# A minibinder against a Hyphomicrobium ribbon-helix-helix protein

The starting design is a 63-residue, three-helix minibinder that lies across a largely helical face of its target, a ribbon-helix-helix domain-containing protein from an unclassified Hyphomicrobium. The structures are models, and every effect on binding described here comes from a calculation, not an experiment.

Target sequence, possibly one domain of the protein: MLQQRSWREGVPSDGKRPTKRSVIIGKRRTSVIIEDVFWDGLKEMARRRRRTMNRVLLEIATTADEGQSLSSAIRVAVFLHFYDIARGHI

Starting binder: KSLKEILEKEIERLLKEGKISEEEFKKVKEKYHLGSKGEGDDEEEIQKFVKELIKFAKEREKQ

The binder's third helix makes most of the contacts. Its Val50, Leu53, Ile54 and Ala57 cover a hydrophobic patch that includes target Phe38, Phe79, Phe82 and Tyr83, while its Glu61 pairs with target Arg47 and Arg48. The first helix lies along target Arg75, Val76 and Phe79. Each variant is made from, and compared with, the best design so far, called the template. Mutations are always in the binder.

## Glu44 to Asp and Leu53 to Ile

Binder Glu44 forms a salt bridge with target Lys16, and Leu53 rests against target Phe79, Phe82 and Tyr83. With both mutated, predicted affinity falls. Asp44 hardly reaches Lys16, and Ile53 trades Phe79 for target Ala86. Either change could be responsible.

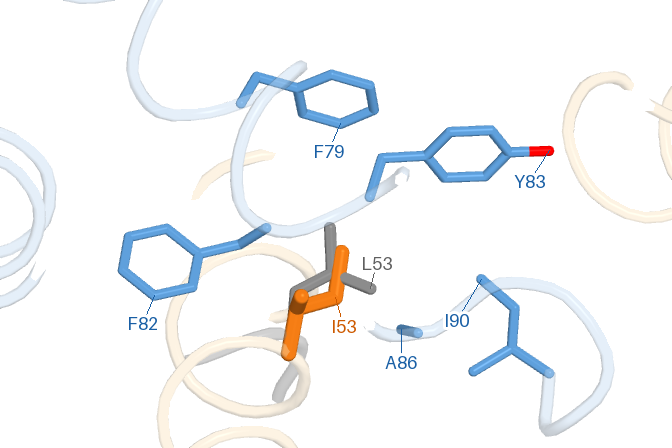
Leu53 to Ile near target Phe79, Phe82 and Tyr83, with the old side chain in gray, the new one in orange and target residues in blue. These views use one predicted model apiece and draw its polar contacts as dashes; only those that persist from model to model count as bonds in the text.

## Gln47 to Thr

Gln47 hydrogen-bonds to the backbone of target Lys16 and contacts target Glu35 and Val37. Threonine here is computed to be unfavorable. It keeps only Val37, and its branched side chain, a poor helix former, may suit this helical position badly.

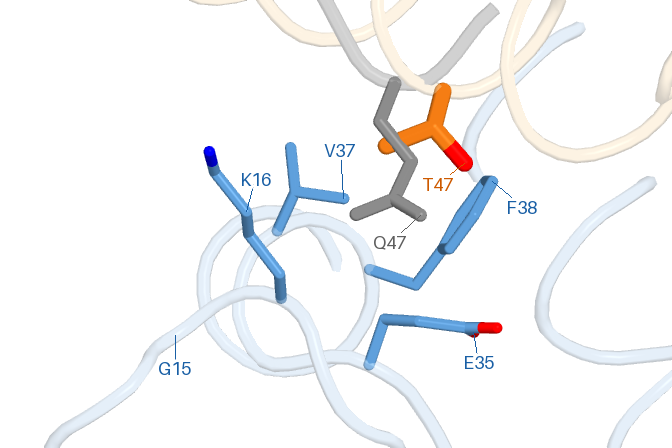
Gln47 to Thr, with target Lys16, Glu35 and Val37.

## Glu44 to Lys

This mutation reverses the charge that pairs with target Lys16. Predicted affinity is essentially unchanged, and the template stays. Lys44 only grazes Lys16, so the salt bridge seems dispensable, which casts suspicion on Ile53 in the earlier pair.

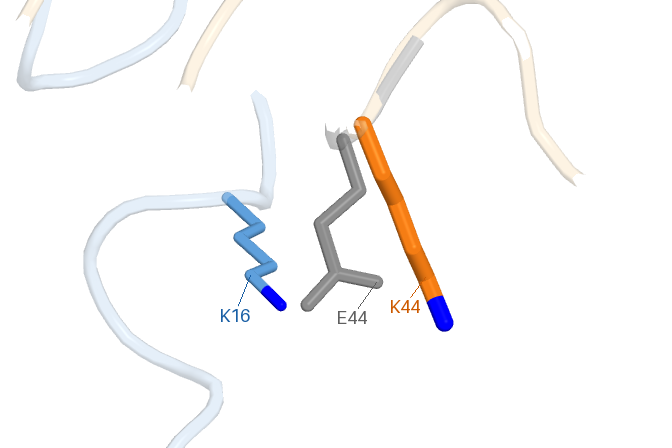
Glu44 to Lys beside target Lys16.

## Ile6 to Leu

Ile6, in the first helix, makes only marginal contact with target Ser72 and Val76. Predicted affinity rises with leucine, and this variant becomes the template. Leu6 settles against Val76, probably because branching farther from the backbone puts its methyl groups within reach.

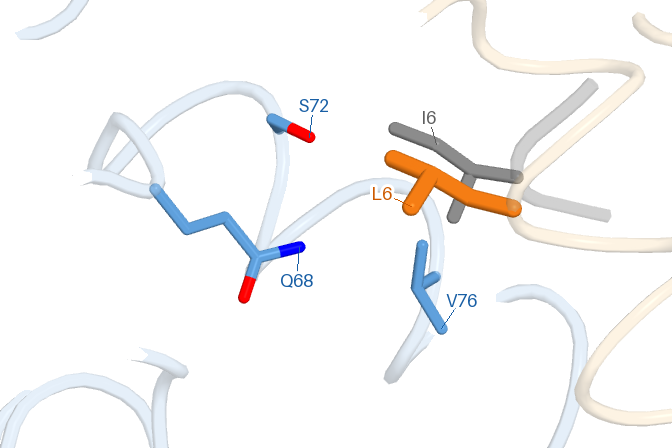
Ile6 to Leu, with target Ser72 and Val76.

## Glu24 to Ser and Lys58 to Met

Glu24 hydrogen-bonds to target Tyr83, and Lys58 leans on target Glu44. The pair is computed to be strongly unfavorable. Met58 still meets that glutamate, but Ser24 contacts target Arg87 instead of Tyr83, and binder Ile11 and Leu14 also leave the tyrosine. Loosening around Tyr83 is a plausible cause, though neither mutation is tested alone.

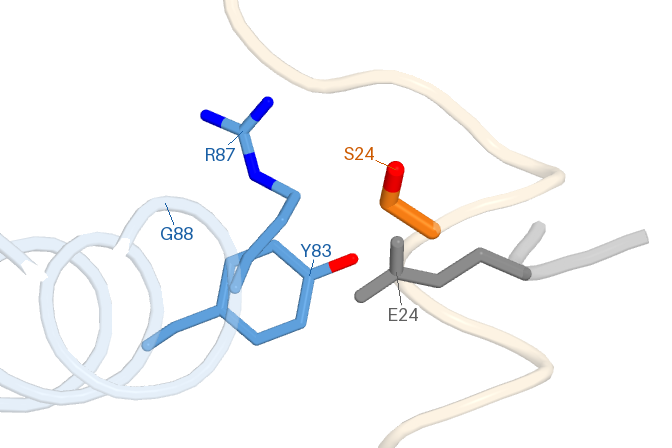
Glu24 to Ser, with target Tyr83 and Arg87.

## Leu53 to Val

Leu53 sits among target Phe79, Phe82 and Tyr83. Shortening it to valine makes predicted affinity fall sharply. The model cannot place this binder reliably, so any explanation is tentative, but valine may leave the aromatic patch underfilled in this template.

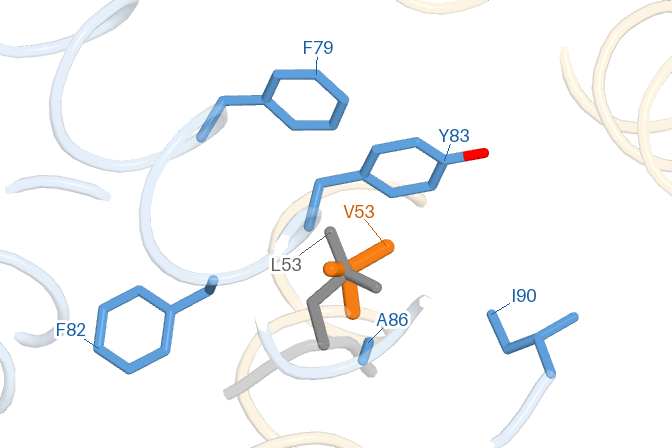
Leu53 to Val, with target Phe79, Phe82 and Tyr83.

## Ile20 to Phe and Lys51 to Val

Ile20, in a loop, brushes target Tyr83 and Arg87, while Lys51 brushes target Val37. Together the mutations bring a large fall in predicted affinity. Phe20 engages Tyr83 and Val51 engages Val37, but binder Leu6 loses target Val76, and binder Ile11 loses Phe79 and Tyr83. The new contacts appear to come at the expense of the first helix's fit.

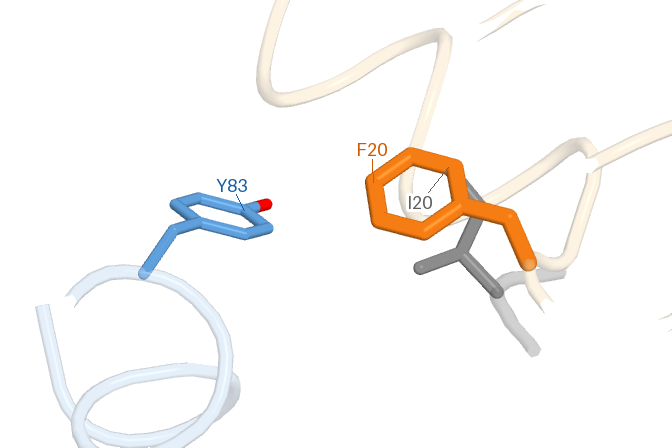
Ile20 to Phe beside target Tyr83, with the old binder laid onto the new pose.

## Ile54 to Met

Ile54 lies over target Gly41 and Phe82. Methionine is computed to be favorable and joins Leu6 in the template. It keeps both contacts and reaches target Asp40, while binder Ile46 picks up target Phe79. A long, flexible side chain probably fits well over the space beside the glycine.

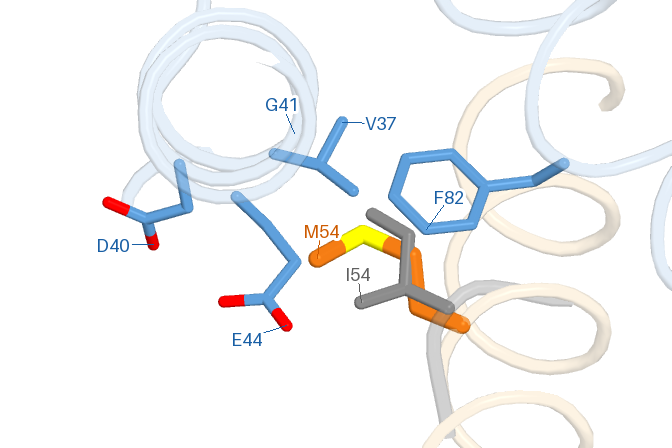
Ile54 to Met, with target Asp40, Gly41 and Phe82.

## Leu3 to Glu and Glu10 to Asp

Leu3 lies along target Arg75. Glu10 contacts target Val76 and Leu80, close to the negative charge of target Asp65. Predicted affinity falls steeply for the double mutant, and no reliable binding arrangement emerges. Both mutations remove nonpolar surface from the first helix, which may weaken its hold.

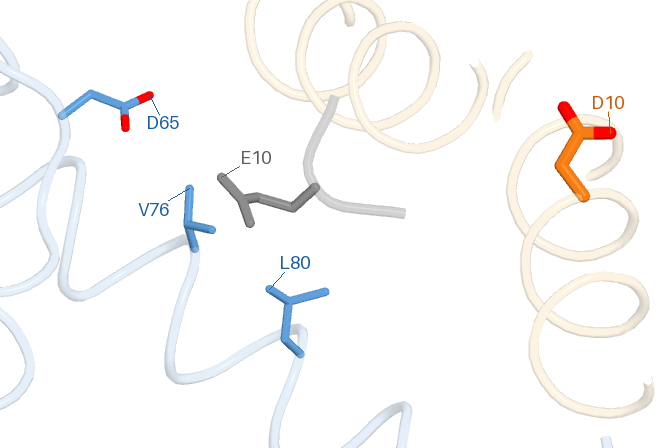
Glu10 to Asp near target Asp65, Val76 and Leu80, with the variant laid onto the template's pose.

## Val28 to Phe and Arg60 to Lys

Val28 contacts target Tyr83, while in this template Arg60 only skims target Ile85 and His89. This combination lowers predicted affinity. Lys60 remains peripheral, but Phe28 meets target Phe79 instead, and both the Glu24 hydrogen bond and the Ile46 contact with Phe79 disappear. The bulky ring may crowd its neighbors.

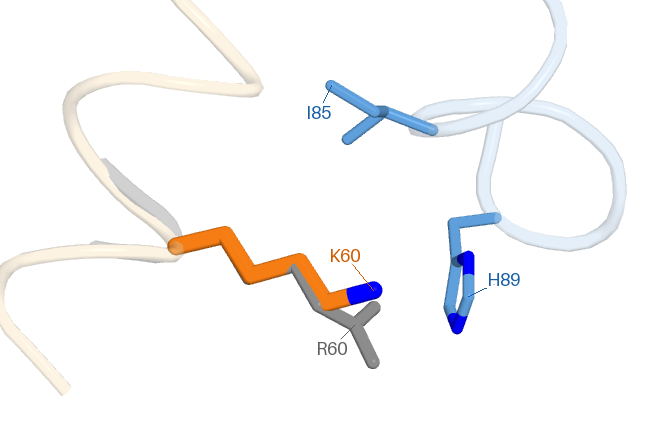
Arg60 to Lys, with target Ile85 and His89.

## Arg13 to Asn and Glu61 to Ala

Arg13 has no lasting contact with the target. Glu61 forms salt bridges with target Arg47 and Arg48, despite lying near target Glu44. The result is computed to be very unfavorable. Asn13 also stays clear of the target, and Ala61 scarcely meets Arg48. The lost salt bridges are the likelier cause, although an effect of Asn13 on its helix cannot be excluded.

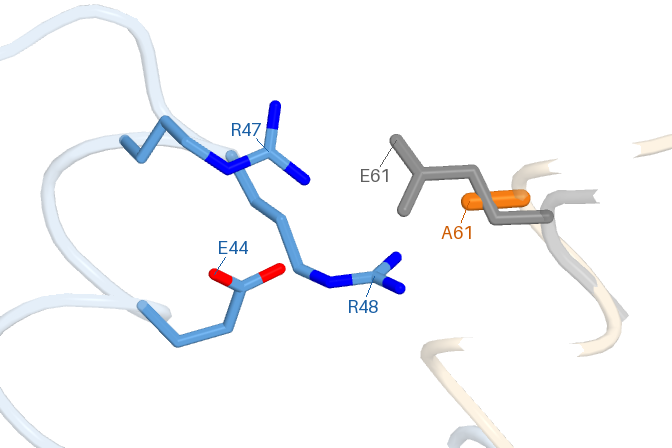
Glu61 to Ala, with target Glu44, Arg47 and Arg48.

## Lys19 to Asp

Lys19 hydrogen-bonds through its backbone to target Arg87. With aspartate in its place, predicted affinity falls. The hydrogen bond survives, so the contacts do not explain the loss.

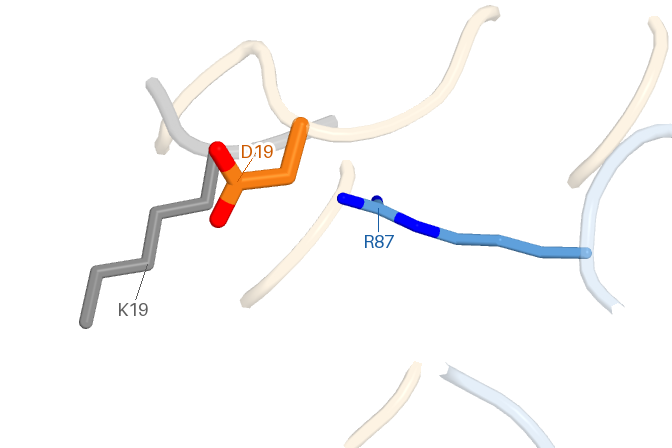
Lys19 to Asp beside target Arg87.

## Arg60 to Ser

Arg60 sits at the edge of the interface, just reaching target Ile85 and His89. Serine is computed to be roughly neutral and is not kept. It makes no consistent target contact, suggesting that this position contributes little and that Phe28 is the costlier half of the earlier pair.

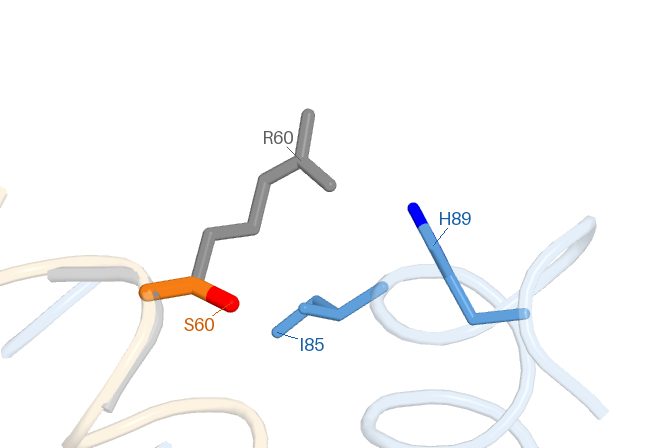
Arg60 to Ser, with target Ile85 and His89.

## Leu7 to Met and Phe49 to Leu

Leu7 spans target Val76 and Phe79, and Phe49 now only grazes Phe79. Mutating both is computed to be unfavorable. Both new side chains contact Phe79, but Met7 gives up Val76 and binder Ile46 loses Phe79. These losses may outweigh the gain at position 49.

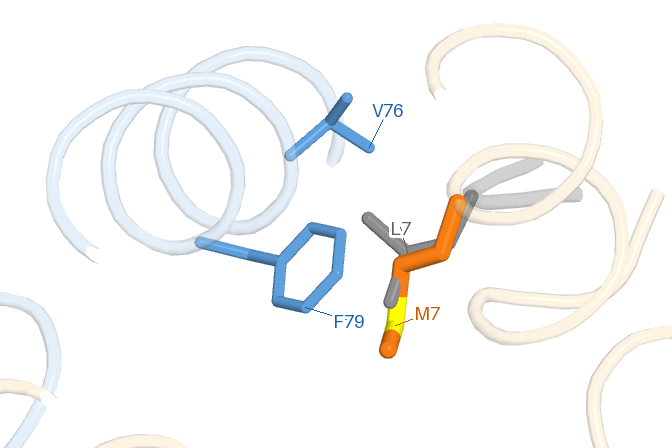
Leu7 to Met, with target Val76 and Phe79.

## Leu53 to Val alongside Met54

Leu53, still against target Phe79, Phe82 and Tyr83, is again shortened to valine, now in the template carrying Met54. Predicted affinity holds about level, and leucine stays. Val53 contacts target Phe82, Ile85 and Ala86, and binder Phe49 and Val50 also reach Phe82, while the hydrogen bonds from Gln47 and Ala57 are lost. Met54, the only difference from the earlier valine variant, apparently allows a compensating rearrangement.

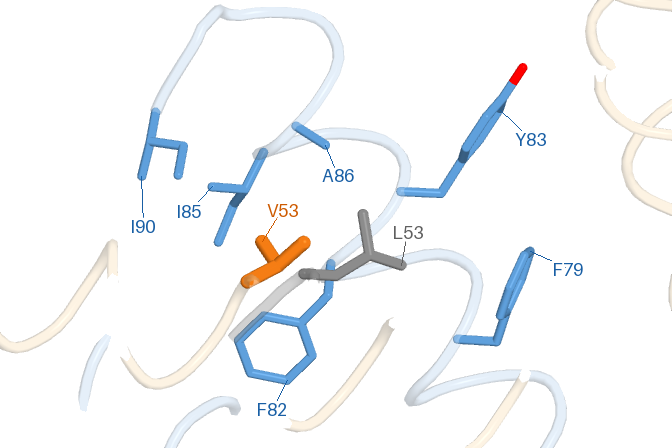
Leu53 to Val, with target Phe79, Phe82, Tyr83, Ile85 and Ala86.

## Ile20 to Asp

In this template, Ile20 rests against target Arg87. Aspartate causes a large fall in predicted affinity, leaving the binder's placement uncertain. Although an acid could pair with arginine, this position probably needs a nonpolar side chain to support the loop against the target.

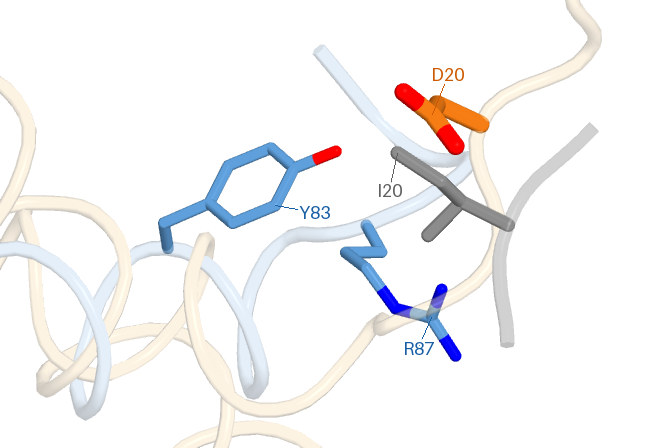
Ile20 to Asp near target Tyr83 and Arg87, with the variant laid onto the template's pose.

## Glu10 to Lys and Gln47 to Ala

Glu10 contacts target Val76 and Leu80 beside the similarly charged target Asp65. Gln47 bonds to the backbone of target Lys16 and contacts target Glu35, Val37 and Phe38. Predicted affinity rises, and both mutations enter the template. Lys10 keeps its nonpolar contacts and forms a salt bridge with Asp65. Ala47 gives up the hydrogen bond but retains Val37 and Phe38, and unlike threonine it favors a helix. Turning repulsion into attraction is a plausible source of the gain, but the two effects are not separated.

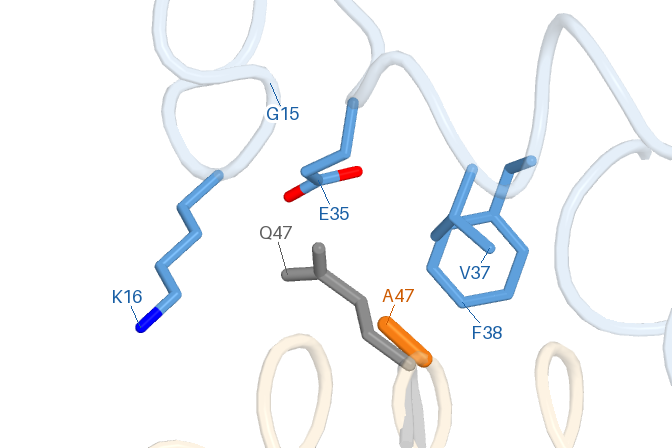
Gln47 to Ala, with target Lys16, Glu35, Val37 and Phe38.

## The resulting design

The best design overall carries Leu6, Lys10, Ala47 and Met54. Its predicted affinity is far above that of the starting design, and its interface is modelled with confidence.

Final binder: KSLKELLEKKIERLLKEGKISEEEFKKVKEKYHLGSKGEGDDEEEIAKFVKELMKFAKEREKQ

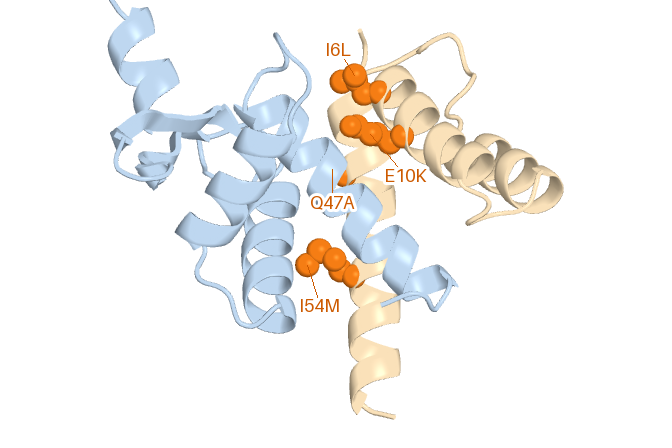
The final complex, with the target in pale blue, the binder in pale orange and the side chains that differ from the start as orange spheres.

## What this target wants from a binder

The predictions favor a well-fitted nonpolar core. Binder Ile46, Val50, Leu53 and Met54 cover the patch around target Phe38, Gly41, Phe79 and Phe82, with leucine the safest choice at 53 and methionine preferred to isoleucine at 54. Binder Leu6 and Leu7 hold the first helix against target Val76.

Around that core, the favored designs offer complementary charges: Lys10 for target Asp65, and Glu61 for target Arg47 and Arg48. They also keep the Glu24 hydrogen bond to target Tyr83, and alanine is accommodated at 47. All of these preferences rest on paired mutations. Binder positions 44 and 60 appear tolerant.

The predictions argue against aspartate at loop positions 19 and 20 and against threonine at 47. Less certainly, they discourage aromatic bulk at 20 or 28 and any loss of nonpolar surface from the first helix's contact face.